Biochemist: The target is an HPt domain-containing protein from Gammaproteobacteria: MSTTPHLDREILMTLKDVMEGDFMLLVETFINDSSERIRKLHELVPQGDAETIRRAAHSFKGSSSNIGASRLAELCSQIETQALAGNLDVVPQQLTEIEVEFTRVTTLIQEFNSVG

The starting nanobody, numbered sequentially along its chain, is: DVQLVESGGGLVQPGGSLRLSCVASGFRFSIYQMGWVRQAPGKGLEWVSDILPGGLTYYADSVKGRFAISRDNAKNTLYLQMNRLKPEDTAVYYCARHSLFGGPPDDLDIDIAGQGTQVTVSS

Predicted structure:
């Protein structure tokens, strides 16, 4: 069982402080960008191209880490590892886990923005 | 139109310094991961440095301690301060915008790059 937090609030607080009025745009952009990355991964799995899947997962891991979505980044790392090994059988299940986690991250970011 | 315009290259002796600039237009500069890549004669692209929207910076091992990336969001400008230049740093340097929000620094997931600026380090 992972002990990695869903959302690293320290990273988000730092981004909010540094970016001021652009913070909300950054967060909205991350959410939209991540939705597209998940869609792309779903398209790639049936094609069976392990290297393209590895690169897509590696990139998504990076963007997730940058925003503080540490557990999402961990799930992306697991796909990257499996794709590097050429083992794509488990990737559809891992994508389902990513979808669940992404929904949770989106909810938590909304709650972070609404705390006064 | 999204545009990236690099400047500041030139000829410099080993041990010298140069400061590259990249003026961005046509997009909200502040929310993008930006970086520098370079291409030496006859070689492929080499990642040099990235800077995240929040200000975290990353460098290739070959330039750590000598190069400093920075950004000025108010001026839509990315900078690369290059110190203690070596002949091996000779290359065309490109300012690069990563795809939406970006990815890991070593990914070379470049969405848009400029035309480049030549840096030549020679005695």
């Amino acid at each position: 069982m992972s002990t990695t937090p869903h959302l690293d609030r320290e990273i988000l607080m730092t981004l909010k402080d540094v970016m001021e009025g652009d913070f909300m745009l950054l967060v909205e952009t991350f959410i939209n960008d991540s939705s597209e990355r998940i869609r792309k991964l779903h398209e790639l799995v049936p094609q069976g191209d392990a290297e393209t899947i590895r690169r897509a997962a590696h990139s998504f891991k990076g963007s997730s880490s940058n925003i503080g979505a540490s557990r999402l980044a961990e799930l992306c790392s697991q796909i990257e590892t499996q794709a590097l090994a050429g083992n794509l059988d488990v990737v559809p299940q891992q994508l389902t886990e990513i979808e669940v986690e992404f929904t949770r991250v989106t909810t938590l970011i909304q709650e972070f923005n609404s705390v006064g | 139109d999204v545009q990236l315009v690099e400047s500041g290259g030139g000829l410099v002796q080993p041990g010298g310094s140069l400061r590259l600039s990249c003026v961005a237009s046509g997009f909200r500069f502040s929310i993008y991961q930006m970086g520098w890549v370079r291409q030496a004669p006859g070689k492929g692209l080499e990642w040099v440095s990235d800077i995240l929207p929040g200000g975290l910076t990353y460098y290739a091992d070959s330039v750590k301690g000598r190069f400093a990336i920075s950004r000025d969001n108010a001026k839509n400008t990315l900078y690369l301060q290059m110190n203690r230049l070596k002949p091996e740093d000779t290359a065309v340097y490109y300012c690069a915008r990563h795809s939406l929000f970006g990815g890991p620094p070593d990914d070379l997931d470049i969405d848009i790059a400029g035309q480049g600026t030549q840096v030549t380090v020679s005695s």

Structural biologist: All structures and outcomes here come from computation, not measurement.

Biochemist: What do the binder mutations L100F and F101T do?

Structural biologist: Together they are predicted to boost binding, and become the baseline for the next step. Leu100 lies against the target's Thr29 and Asp33, whereas Phe100 finds no steady partner. Thr101 gives up much of Phe101's packing but touches target Thr29 and Phe30 and hydrogen-bonds to Asp33. A hydroxyl suits that carboxylate, though neither mutation can be credited alone.

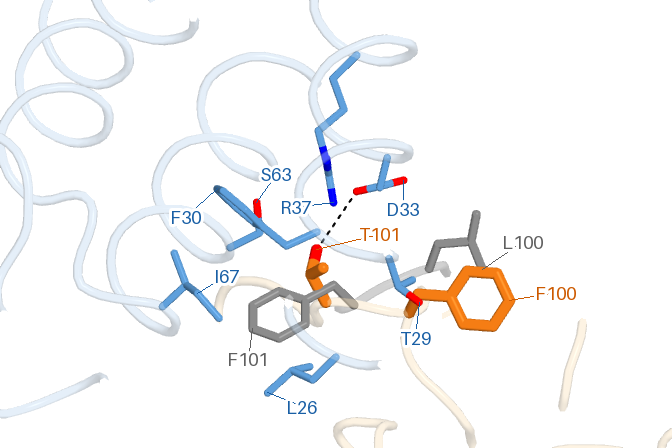
L100F and F101T near target Thr29, Phe30 and Asp33, with old side chains gray, new ones orange and target residues blue. Only one of the repeated predictions is pictured each time, with dashes for its possible hydrogen bonds; the text follows the consensus of the predictions, so the two can differ.

Biochemist: What about L52H, G54P and S99T?

Structural biologist: Computed binding goes down sharply, so the baseline stays. His52 hydrogen-bonds to target Asn66 where leucine packed, and binder Gln33 loses its own bond to that residue. Pro54 meets target Leu15, while Thr99 holds no steady contact. The rearrangement around Asn66 may contribute.

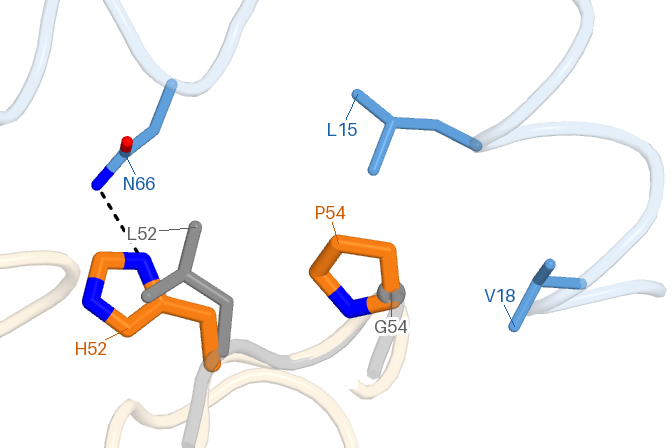
L52H and G54P beside target Leu15, Val18 and Asn66.

Biochemist: And S30Y with I31M?

Structural biologist: The calculation strongly disfavors them. In the baseline, Ser30 hydrogen-bonds to target Asp22, and Ile31 nestles against target Met19, Leu25 and Leu26. The mutant cannot be placed reliably, so its contacts are unknown.

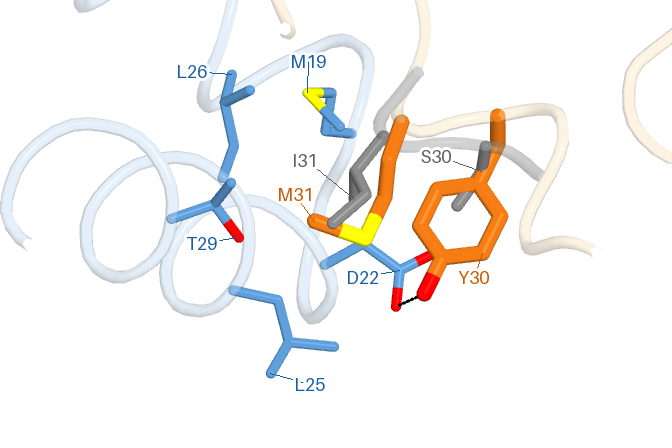
S30Y and I31M with target Met19, Asp22, Leu25 and Leu26.

Biochemist: How do S99D and T101H fare?

Structural biologist: They come out behind in the prediction. Asp99 gains a salt bridge to target Arg37, and His101 still bonds to target Asp33. However, threonine's packing against target Thr29 and Phe30 disappears, and binder Pro104 leaves target Ser59. Those losses may outweigh the new charge pair.

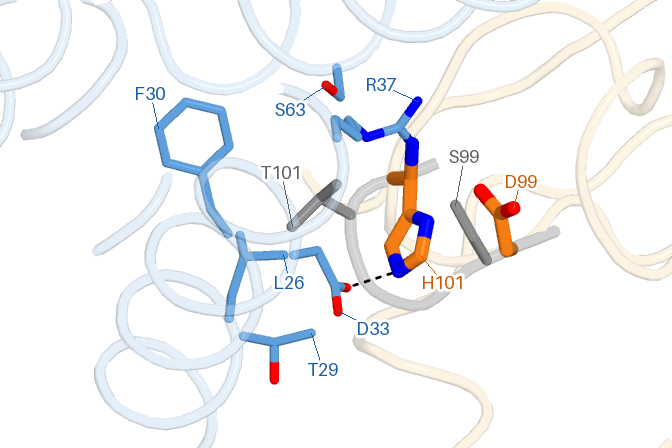
S99D and T101H near target Thr29, Phe30, Asp33 and Arg37.

Biochemist: What happens with G102F, G103P and P104F?

Structural biologist: They are predicted to diminish binding greatly. Gly102's backbone bond to target Arg37 gives way to Phe102 resting on target Leu26. Pro103 only grazes the surface, and position 104 moves from target His58 and Ser59 to Gly62. Binder Gln33 and Thr101 also lose contacts. Replacing both flexible glycines while adding bulk may distort the loop.

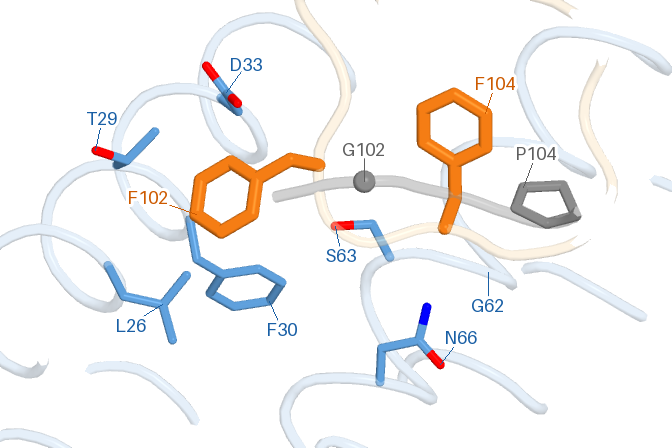
G102F and P104F with target Leu26, Phe30 and Gly62.

Biochemist: And Q33L alone?

Structural biologist: Computed binding goes down. Leucine cannot reproduce glutamine's hydrogen bond to target Asn66 and hardly reaches it. A new backbone bond between binder Gly102 and target Ser63 apparently does not compensate.

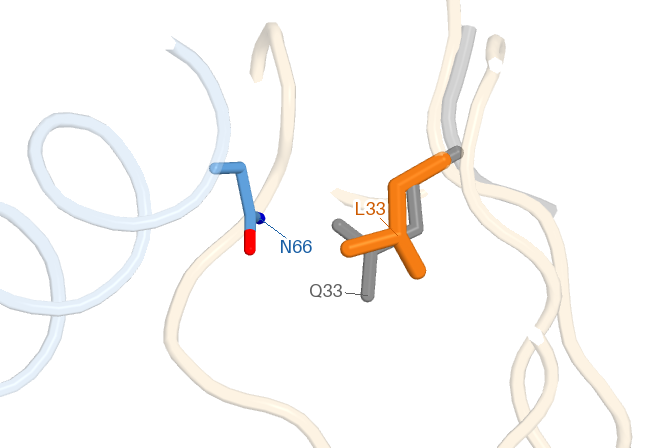
Q33L beside target Asn66.

Biochemist: What about L52F, T101L and G103A?

Structural biologist: This combination comes out ahead in the prediction and becomes the baseline. The pose shifts, bringing binder Phe100 onto the target's hydrophobic Leu26 and Phe30. Phe52 keeps the packing against target Asn66. Leu101 trades threonine's contacts for a backbone bond to target Arg37 and contact with Ser63, while Ala103 rests against target His58 and bonds to it through its backbone. Binder Gln33 loses its hydrogen bond and Pro104 its packing. Better burial of Phe100 may offset that, but the mutations' contributions cannot be separated.

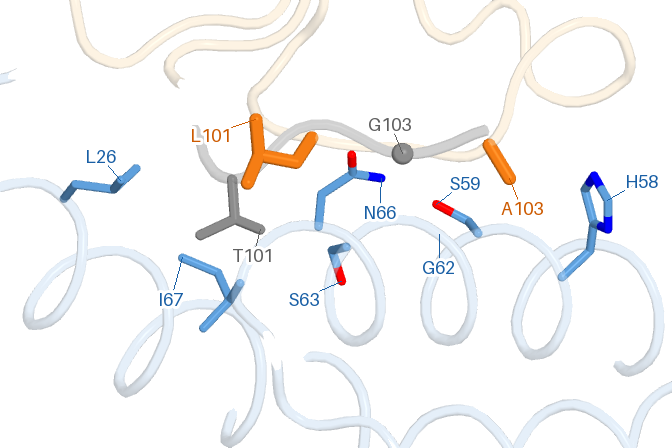
T101L and G103A near target His58, Ser63 and Asn66.

Biochemist: What does Y58D do?

Structural biologist: It is heavily disfavored by the calculation. Binder Tyr58 only brushes target Asn66, and aspartate makes no lasting contact, so the direct contacts explain little. The cost may be indirect: binder Leu101 switches its backbone bond from target Arg37 to Asn66, and Ala103 loses its bond to target His58.

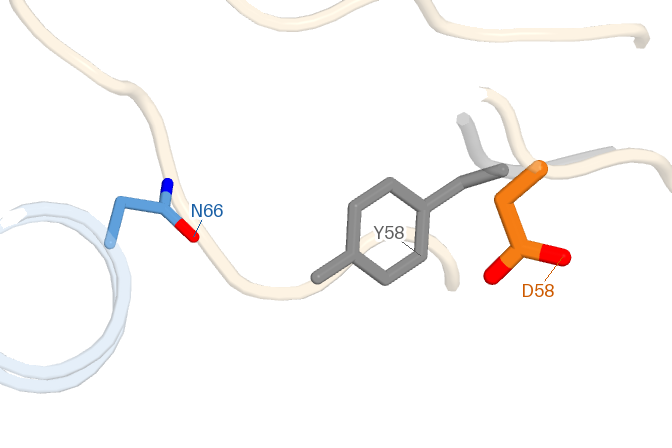
Y58D beside target Asn66.

Biochemist: And F52H with D106Y?

Structural biologist: They fall far behind in the prediction. His52 touches target Leu15 and bonds to the backbone of Asn66, while Tyr106 leans on target His58. Other hydrogen bonds form, but binder Pro53 leaves target Leu26 and Leu101 loses its bond to target Arg37. The contacts do not clearly explain so large a drop.

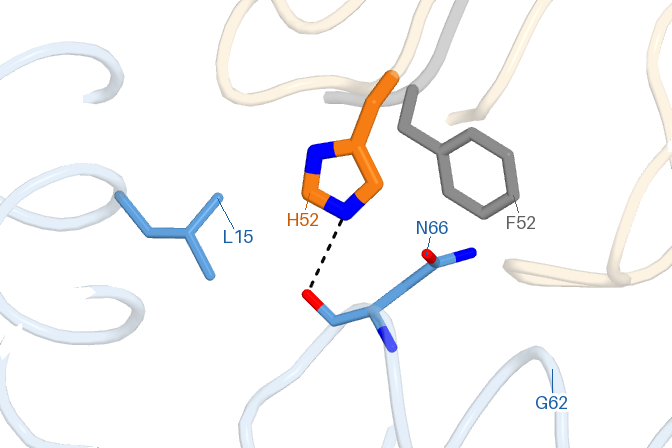
F52H near target Leu15, Gly62 and Asn66.

Biochemist: How does F100G fare?

Structural biologist: Computed binding drops steeply. The binder's ring covers target Leu26, Thr29, Phe30 and Asp33, whereas glycine merely skims Asp33 and Arg37. Binder Leu101 moves onto target Phe30 but loses its previous contacts. In this pose, the ring appears to be a hydrophobic anchor.

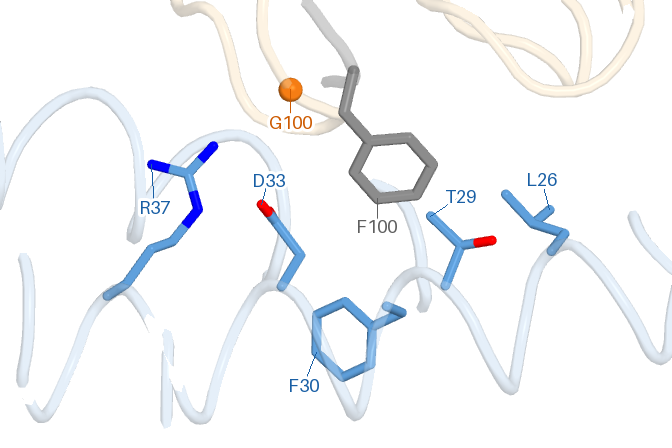
F100G with target Leu26, Thr29, Phe30 and Asp33.

Biochemist: What about L101Y?

Structural biologist: It is predicted to diminish binding substantially. Tyrosine reaches target Leu26, Ser63, Asn66 and Ile67 and bonds to Asn66's backbone. Yet leucine's backbone bond to target Arg37 goes, and binder Ile31 leaves target Met19. The larger ring may make its contacts at its neighbors' expense.

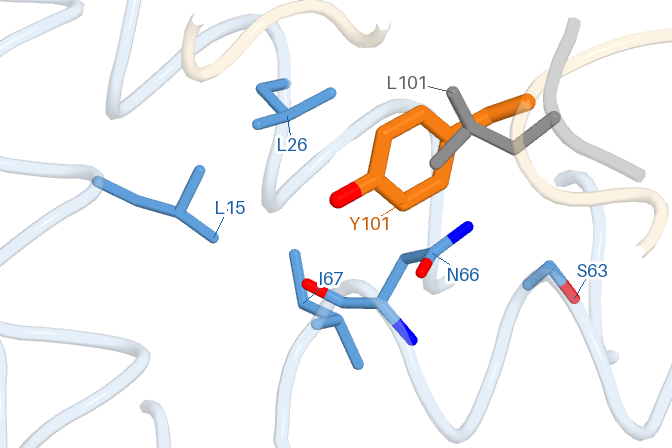
L101Y among target Leu26, Ser63, Asn66 and Ile67.

Biochemist: And P105G?

Structural biologist: The calculation favors it, and it joins the baseline. Neither proline nor glycine steadily touches the target. Binder Leu108 gains packing against target Arg55, although hydrogen bonds from binder Ala103 and Asp107 to target His58 and Ser59 disappear. A freer backbone may let the loop settle better, but the contacts alone do not establish that.

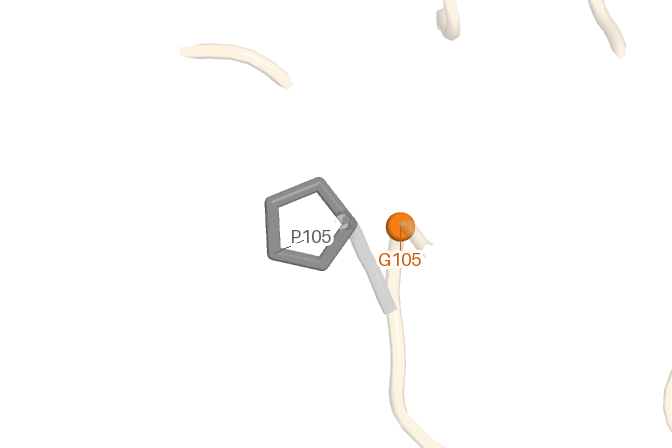
P105G, with no target residue close enough to draw.

Biochemist: What does P53Y do?

Structural biologist: It lands far behind in the prediction. Proline sits against target Met19 and Leu26, while tyrosine keeps Met19 but exchanges Leu26 for Leu15. Binder Phe52 and Ala103 lose their packing, and Leu101 rearranges. A compact side chain probably fits this hydrophobic spot better.

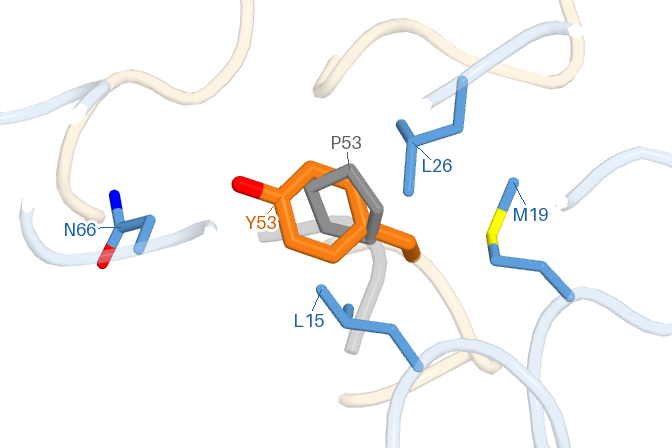
P53Y near target Leu15, Met19 and Leu26.

Biochemist: How about R28S, F52M and G54F?

Structural biologist: Computed binding goes down a long way. Ser28 forfeits arginine's salt bridge to target Asp22, and Met52 scarcely reaches target Asn66. Phe54 picks up target Leu15 and Asn66, but binder Ile31 and Pro53 lose target Met19 and Leu26, respectively. No single mutation can be blamed.

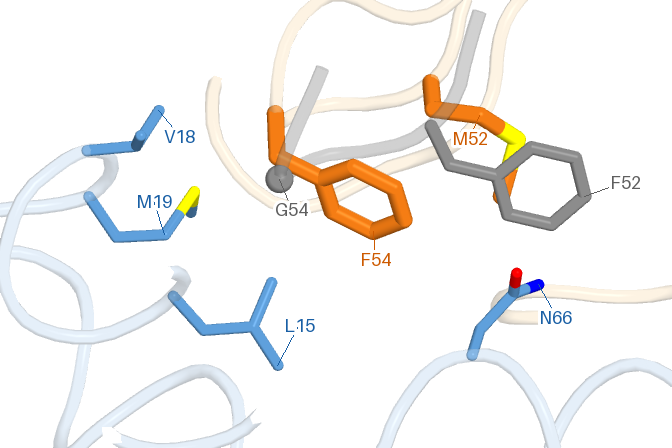
F52M and G54F with target Leu15, Met19 and Asn66.

Biochemist: And R28H?

Structural biologist: Predicted binding is essentially unchanged, and the baseline keeps arginine. Histidine retains the contact with target Leu25 without the salt bridge to Asp22, suggesting that the charge pair is dispensable if the packing survives.

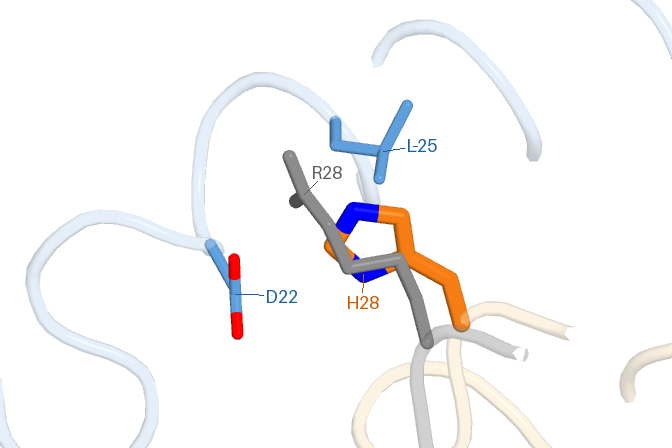
R28H beside target Asp22 and Leu25.

Biochemist: What happens with F52A?

Structural biologist: The calculation disfavors it by a wide margin. Alanine loses the ring's contact with target Asn66. Binder Pro53 also leaves target Leu26, and Leu108 leaves target Arg55, while binder Phe100 and Leu101 find new contacts. Bulk at 52 may help seat the whole interface.

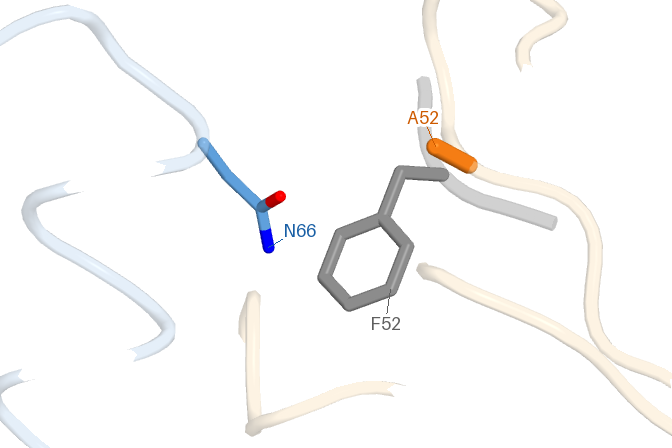
F52A beside target Asn66.

Biochemist: What about S30Y with I31Y?

Structural biologist: The pair is predicted to diminish binding severely. Two large rings replace the serine bonded to target Asp22 and the isoleucine fitted among target Met19, Leu25, Leu26 and Thr29. Crowding is plausible, but the modelled arrangement is too uncertain to show it.

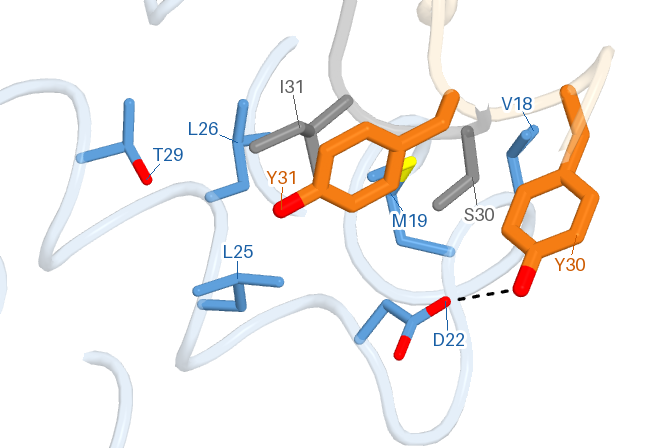
S30Y and I31Y with target Met19, Asp22, Leu25 and Leu26.

Biochemist: And S30F by itself?

Structural biologist: Computed binding falls sharply. The ring lies against target Asp22 and Leu25 but cannot supply serine's hydrogen bond. Binder Arg28 loses its salt bridge, and Pro53 parts from target Leu26. A small polar residue seems better suited beside that carboxylate.

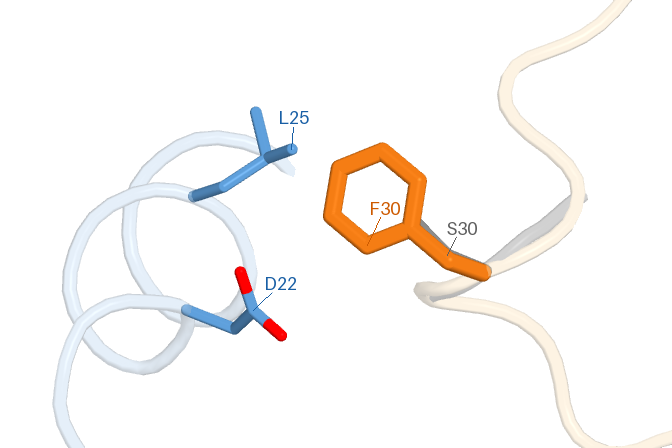
S30F near target Asp22 and Leu25, with the old binder superimposed on the new pose.

Biochemist: What does L56F do?

Structural biologist: It comes out about level in the prediction, so leucine stays. Leu56 just grazes target Asn66, whereas Phe56 reaches target Ile11, and binder Tyr58 gains a hydrogen bond to Asn66. These additions bring no evident benefit.

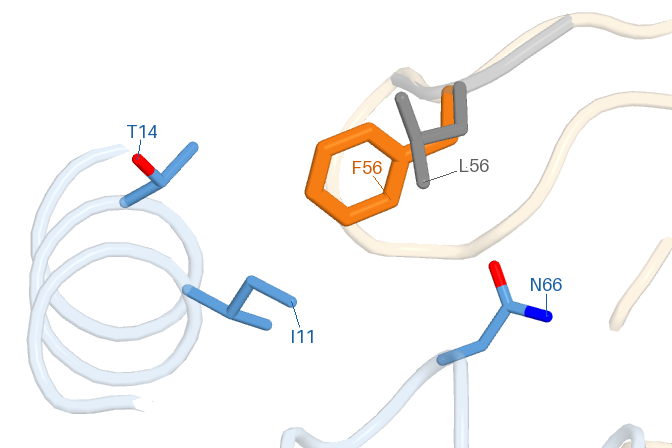
L56F near target Ile11, Thr14 and Asn66.

Biochemist: Which design is best overall?

Structural biologist: The one carrying L52F, L100F, F101L, G103A and P105G. It comes out far ahead of the start in the prediction, with a confidently modelled interface: DVQLVESGGGLVQPGGSLRLSCVASGFRFSIYQMGWVRQAPGKGLEWVSDIFPGGLTYYADSVKGRFAISRDNAKNTLYLQMNRLKPEDTAVYYCARHSFLGAPGDDLDIDIAGQGTQVTVSS

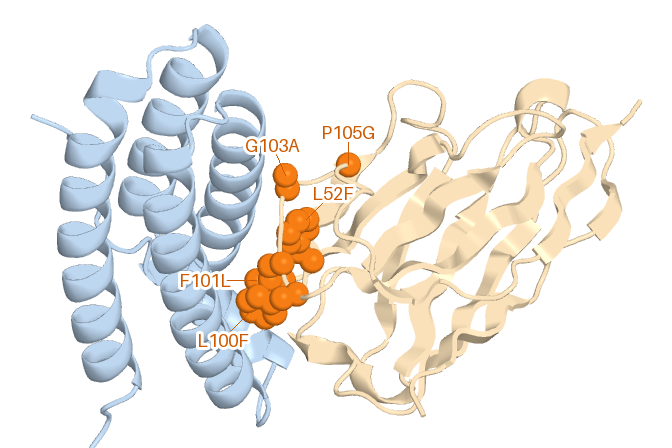
The final complex, with the target pale blue, the binder pale orange and side chains that differ from the start as orange spheres.

Biochemist: What does this target want from a binder?

Structural biologist: The predictions favor hydrophobic cover over the target's helical surface at Met19, Leu25, Leu26, Thr29 and Phe30, supplied by the binder's Ile31, compact Pro53 and aromatic Phe100. Around that patch, they favor a small hydrogen-bonding Ser30 facing target Asp22, a bulky nonpolar Phe52 against target Asn66, and leucine over tyrosine at 101, with its backbone bonded to target Arg37. Binder Ala103 and Leu108 meet target His58 and Arg55, from a loop that does better with glycine than proline at 105. Positions 28 and 56 tolerate some change.

The calculations argue against large rings at binder positions 30 and 53, stripping the side chain from 52 or 100, and aspartate at 58. They also often disfavor designs that gain a hydrogen bond or salt bridge while disturbing the packing on that hydrophobic patch.